# A nanobody interface with the DUF6894 domain-containing protein of Chelatococcus

The target is the DUF6894 domain-containing protein from Chelatococcus: MRYYFHLSTGREIVLDDCGLERSDLDEVRIEVMQAIEELRDENPFANWDGWRFDVTDATGSRLFSVFLTTPLH

The starting binder is a nanobody, numbered sequentially along its chain: QVQLQESGGGLVQAGGSLRLSCAASAAIFMFSTMGWYRQAPGKERAAAAAASRGGDTNAADSVKGRFTISRDNAKNTVYLQMNSLKPEDTAVYYCAAEREYPLPKTYWGQGTQVTVSS

All structures here are modelled, and every effect on binding is a prediction rather than a measurement.

## The CDR loops and the target's helix

The first trial makes the change Tyr107Phe in the binder's CDR3, and the predicted verdict is stabilizing for binding. Tyr107 lies against Glu42 on the target's helix and forms a hydrogen bond with it, whereas phenylalanine, lacking the hydroxyl, only grazes that residue. The contacts do not explain the gain, although it suggests that this hydrogen bond is dispensable. The design with Phe107 becomes the template, the best design so far, on which further changes are made.

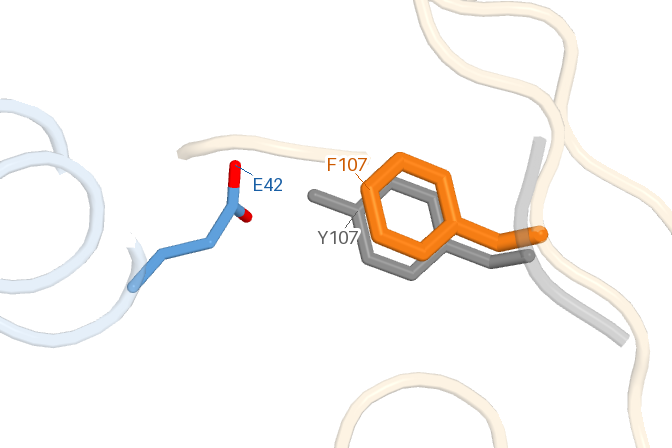
Tyr107Phe beside the target's Glu42, with the old side chain in gray, the new one in orange and target residues in blue. Here and below, any dashes link polar atoms that lie close in one sampled model; some don't hold up in repeat predictions, and the text doesn't count them.

Swapping in Gly54Trp, in CDR2, is expected to leave the nanobody a weaker binder. Glycine hardly reaches the target's Arg2 and Cys18, while tryptophan rests against Asp17 and Cys18. Elsewhere, the binder's Ala26 and Pro102 gain contacts with the target's Glu31 and Leu7, but the backbone of its Ala27 loses a hydrogen bond to Glu38. The bulky ring may shift the way the whole nanobody sits, and the template keeps Gly54.

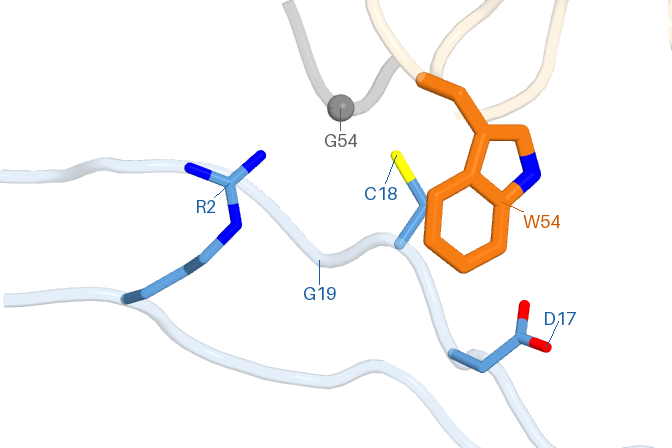
Gly54Trp with the target's Arg2, Asp17, Cys18 and Gly19.

The Ala27Tyr change in CDR1 is predicted to compromise affinity. Ala27 fits against Ala35 and Glu38 of the target's helix, and its backbone forms a hydrogen bond with Glu38. Tyrosine keeps the packing and adds a hydrogen bond to Glu42, but Glu38 loses its bonds to both this backbone and the binder's framework residue Ser25. A small side chain probably lets the loop lie close enough to the helix to make those bonds, so Ala27 stays.

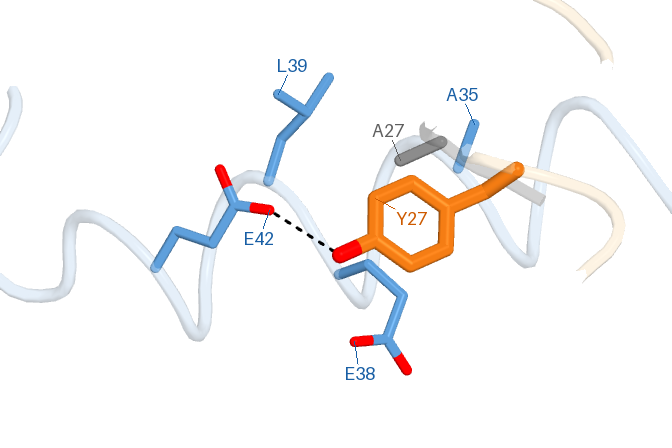
Ala27Tyr with the target's Ala35, Glu38, Leu39 and Glu42.

## The nonpolar patch and its acidic borders

With Pro102Thr in CDR3, the modelled binder underperforms the template by a wide margin. Proline nestles among the target's Leu39, Trp51 and Phe53, whereas threonine touches Leu7 and Phe53. The binder's Tyr101 also trades the target's Leu7 for Asp16, and its Phe31 picks up Ala35. A plausible cost is the placing of a polar hydroxyl among nonpolar side chains, which offer it little in return for the water it sheds. The change is discarded.

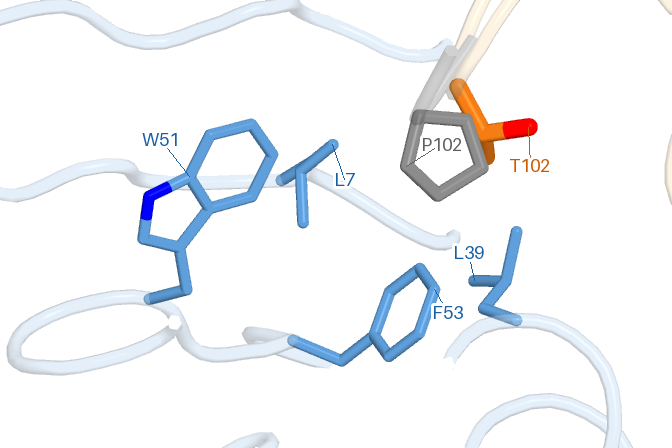
Pro102Thr among the target's Leu7, Leu39, Trp51 and Phe53.

For Arg99Lys, also in CDR3, the predicted verdict is strongly destabilizing. Arg99 forms a salt bridge with the target's Glu42. The lysine variant cannot be placed reliably on the target, so its contacts are unknown. Since lysine keeps the positive charge, the site may depend on the longer reach of arginine and on its flat guanidinium group, which can donate several hydrogen bonds. Arg99 is retained.

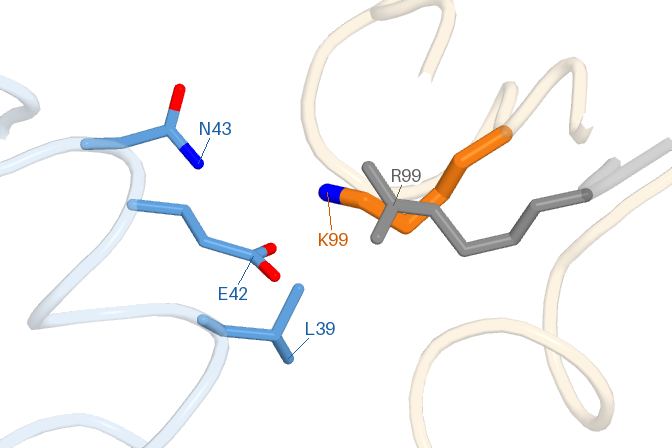
Arg99Lys with the target's Leu39, Glu42 and Asn43.

Introducing Arg53Asn in CDR2 is expected to make the nanobody a much weaker binder. Arginine pairs with Asp16 in a target loop, while the shorter, neutral asparagine merely lies against Cys18. The binder's Tyr101 also leaves the target's Leu7 and Val14 and meets Asp16 instead. The salt bridge thus appears to matter both in itself and as an anchor for the neighbouring packing, and the template keeps Arg53.

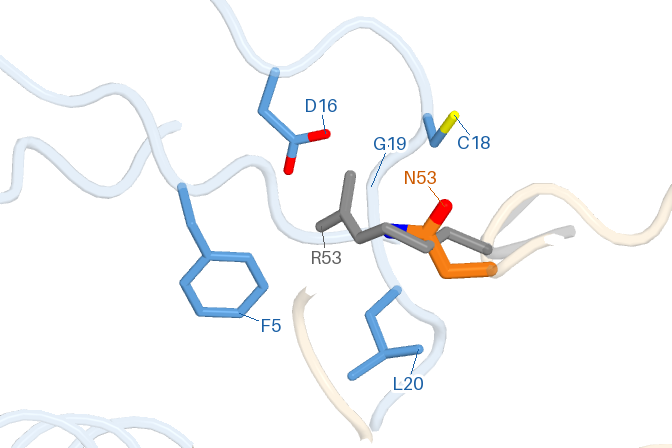
Arg53Asn with the target's Phe5, Asp16, Cys18, Gly19 and Leu20.

The Phe31Leu change in CDR1 lowers predicted affinity and is not kept. Phenylalanine meets two aromatic residues on the target's strands, Phe5 and Phe53, whereas leucine touches Leu39 and Phe53. The binder's Tyr101 loses its hydrogen bond to the backbone of the target's Phe5 and its contact with Leu7. Binder Pro102 exchanges Phe53 for Trp48, and binder Met30 gains Val32. Leucine is nonpolar too, so it is probably the size and flatness of the ring that keep the surrounding residues in register.

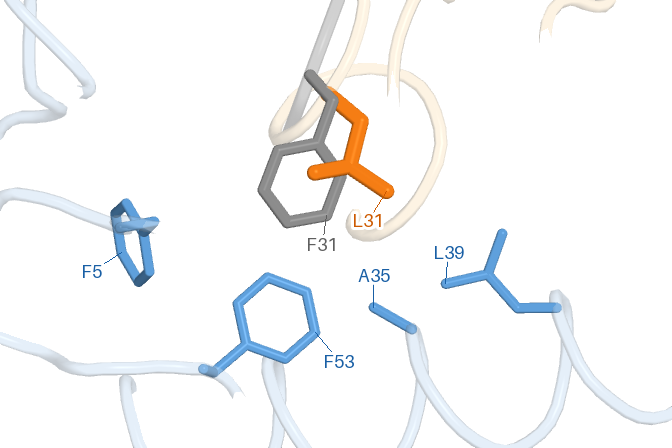
Phe31Leu with the target's Phe5, Ala35, Leu39 and Phe53.

## The target's loops and strands

Carrying Gly54Asn, the binder is predicted to perform much like the template. Asparagine makes a fuller contact with the target's Cys18 than glycine does, and the binder's framework residue Asn73 comes to rest on the target's Leu20. Set beside the tryptophan result, this suggests that the position has room for a modest side chain but gains little from one. Gly54 remains.

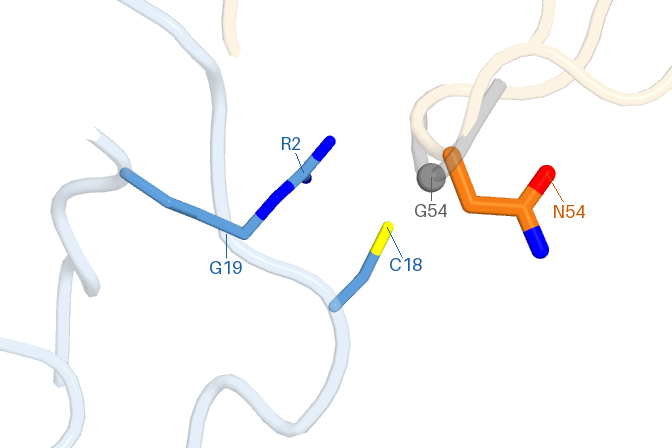
Gly54Asn with the target's Arg2, Cys18 and Gly19.

The change Leu103Trp in CDR3 is computed to be destabilizing for binding. Leucine sits against Trp48 in a target loop. Tryptophan keeps that contact, extends to Leu39 and Trp51, and forms a hydrogen bond with Glu42, while the binder's Ala27 also reaches Leu39. However, the adjacent Pro102 comes away from the target's Phe53. The large ring may make its contacts at the expense of the loop's fit in the nonpolar patch, and Leu103 is kept.

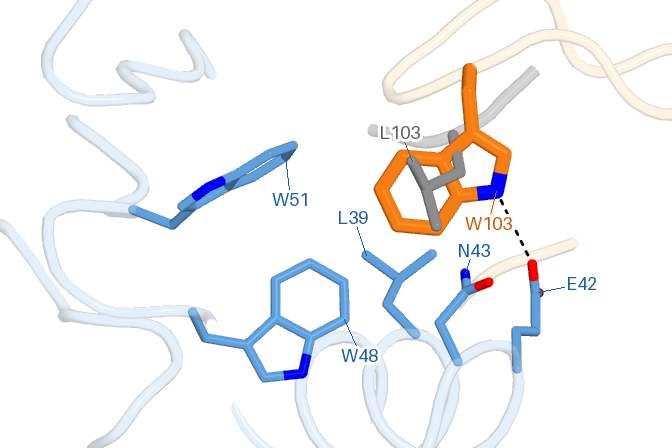
Leu103Trp with the target's Leu39, Glu42, Asn43, Trp48 and Trp51.

Swapping in Tyr101His, in the same loop, is expected to leave a far weaker binder. Tyrosine lies against the target's Leu7 and Val14 and forms a hydrogen bond with the backbone of Phe5. Histidine retains only the Val14 contact. Its smaller, more polar ring seems unable either to reach the strand's backbone or to cover the same nonpolar surface, so the template keeps Tyr101.

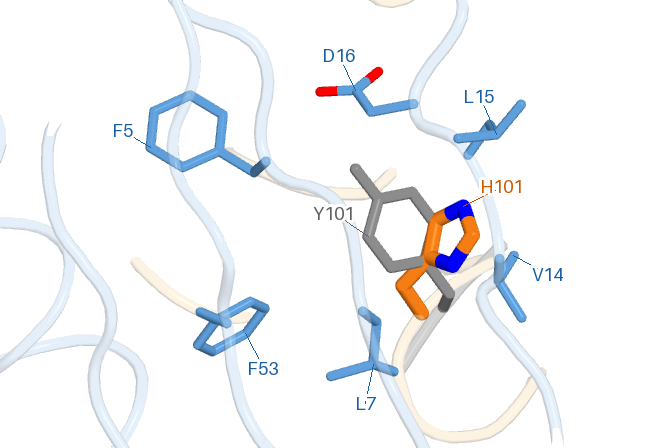
Tyr101His with the target's Phe5, Leu7, Val14, Leu15, Asp16 and Phe53.

## The acidic side of the helix

The Ile28Lys change in CDR1 is predicted to compromise affinity and is set aside. Isoleucine only brushes the target's Glu38, and lysine brushes Glu38 and Glu42 without forming a salt bridge to either. These faint contacts do not account for the loss. Evidently, a positive charge placed near acidic residues need not help.

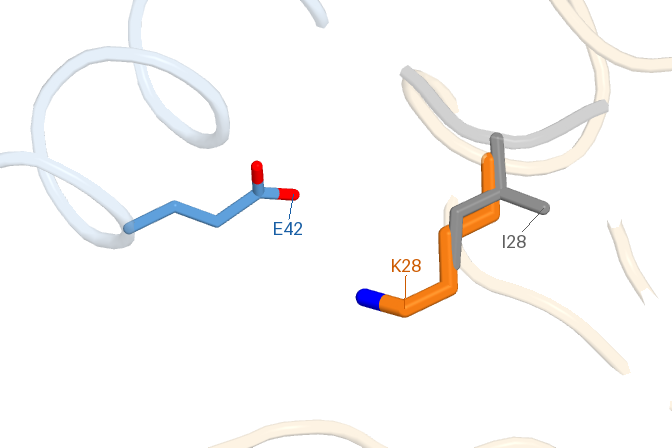
Ile28Lys near the target's Glu42.

With Ile28Val, the modelled binder performs about as well as the template. Valine, like isoleucine, makes only glancing contact with the target's Glu38. Both are nonpolar and branched at the beta carbon, a character that may suit the loop itself better than lysine does. Without a gain, Ile28 stays.

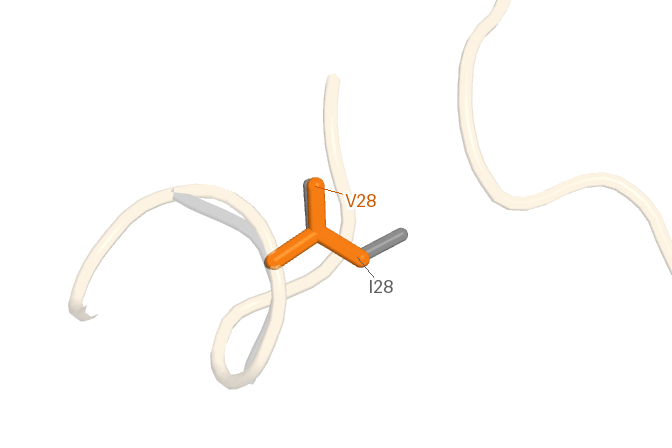
Ile28Val, with no target residue close enough to be drawn.

For Lys105Arg in CDR3, the predicted verdict is stabilizing for binding. Lysine scarcely reaches the target's Glu42, whereas arginine forms a salt bridge with it, and the binder's Ala26 settles against the target's Ala35. The charge is unchanged, so the likely advantage is the reach and hydrogen-bonding geometry of the guanidinium group, as inferred at position 99. Arg105 joins Phe107 in the template.

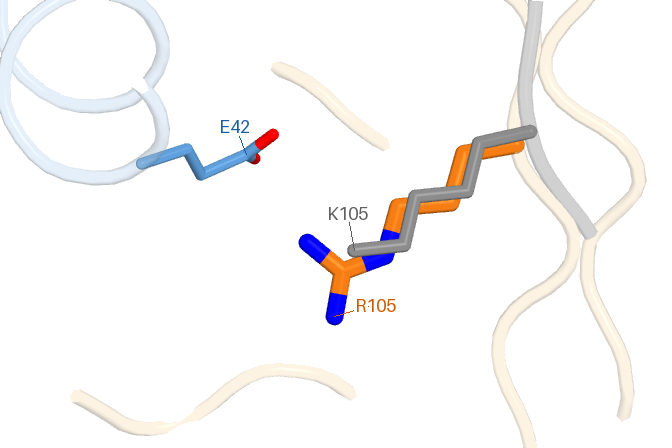
Lys105Arg beside the target's Glu42.

## The surface between helix and strands

Introducing Pro102Leu is expected to make the nanobody a much weaker binder. In the current template, proline contacts the target's Leu7, Leu39, Trp51 and Phe53. Leucine keeps all but Trp51, and the binder's Ala26 lifts away from the target's Ala35. Nonpolar character alone is apparently insufficient here, and side-chain shape or loop conformation may also matter. The change is dropped.

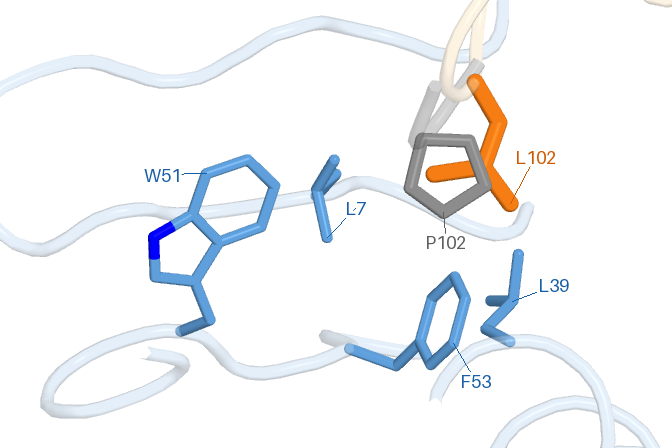
Pro102Leu among the target's Leu7, Leu39, Trp51 and Phe53.

The Pro102Ile change spares predicted affinity, leaving it about level with the template's. Isoleucine touches the same target residues as leucine and likewise misses Trp51, so that lost contact cannot by itself explain the leucine or threonine results. The binder's Tyr101 gains the target's Asp16, its Leu103 loses Asn43, and its Arg105 loses the salt bridge to Glu42.

The contacts do not show why this variant holds up. One possibility is that isoleucine is both nonpolar and, through its beta branch, conformationally restricted, as proline is through its ring. Leucine and threonine each offer only one of these properties. The template keeps Pro102.

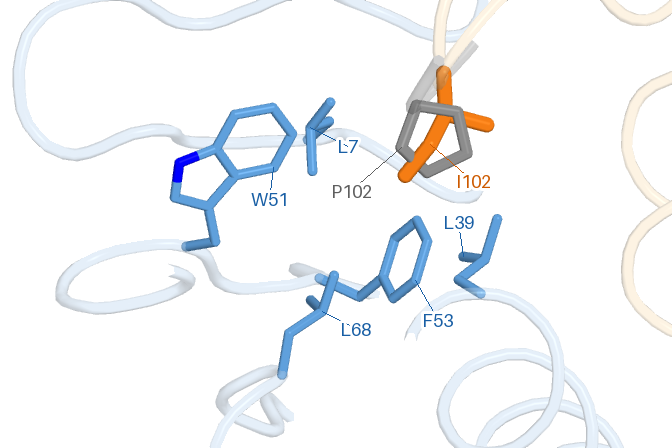
Pro102Ile among the target's Leu7, Leu39, Trp51, Phe53 and Leu68.

With Met30Arg in CDR1, the binder is predicted to fall far short of the template. Methionine lies against the target's Phe5, Leu20 and Glu31, while the arginine variant yields no dependable model of the complex. Despite the nearby glutamate, this site is largely nonpolar, and burying a charge in it is probably costly. Met30 is retained.

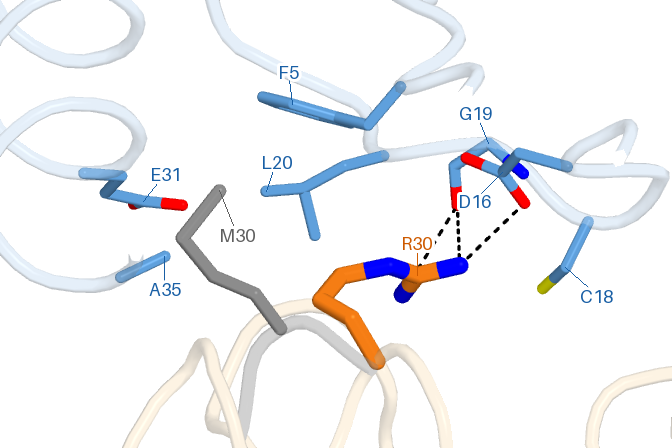
Met30Arg with the target's Phe5, Asp16, Leu20, Glu31 and Ala35.

The change Arg99Phe is computed to be strongly destabilizing for binding. Phenylalanine cannot reproduce the salt bridge to the target's Glu42, and the position of this variant on the target is too uncertain to interpret. Since neither an aromatic ring nor the charge of lysine substitutes, the site appears to call for arginine specifically, and Arg99 stays.

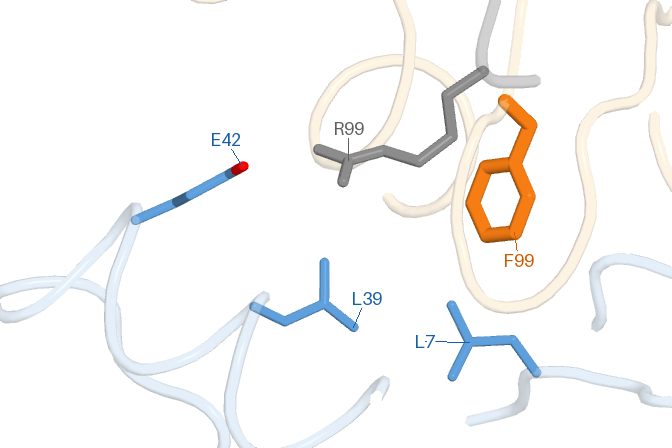
Arg99Phe with the target's Leu7, Leu39 and Glu42.

## The interface as a whole

The best design carries Tyr107Phe + Lys105Arg. It is predicted to bind far better than the starting nanobody, and its interface is modelled with confidence.

Its sequence is: QVQLQESGGGLVQAGGSLRLSCAASAAIFMFSTMGWYRQAPGKERAAAAAASRGGDTNAADSVKGRFTISRDNAKNTVYLQMNSLKPEDTAVYYCAAEREYPLPRTFWGQGTQVTVSS

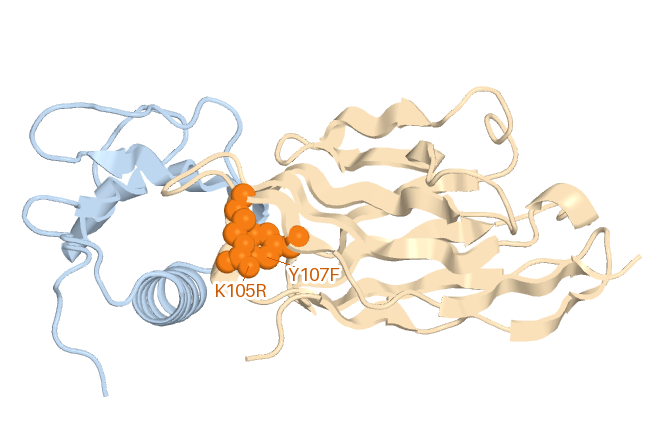
The final complex, with the target in pale blue, the binder in pale orange and the changed side chains, Arg105 and Phe107, as orange spheres.

The predictions favor a binder that fills the target's nonpolar patch with closely fitting side chains. These are methionine at binder position 30 against Phe5 and Leu20, phenylalanine at 31 against Phe53, proline or isoleucine at 102 among Leu7, Leu39 and Phe53, and leucine at 103 beside Trp48. Tyrosine at 101 both covers the target's Leu7 and Val14 and bonds to the backbone of Phe5.

Around this patch, they favor arginines that pair with the target's acidic residues: binder position 53 with Asp16, and positions 99 and 105 with Glu42. Phenylalanine is preferred to tyrosine at 107. A small residue at 27 appears to preserve the hydrogen bonds from Ser25 and the CDR1 backbone to the target's Glu38. The binder's Asn73 and Asn76 also bond to the target's Arg22, although their importance is untested.

Binder position 28 tolerates valine and position 54 tolerates asparagine, neither with a predicted gain. The models argue against large aromatic rings at 27, 54 and 103, positive charge at 28 and 30, smaller side chains at 31 and 101, threonine or leucine at 102, and the loss of arginine at 53 or 99, even when lysine preserves the charge at 99.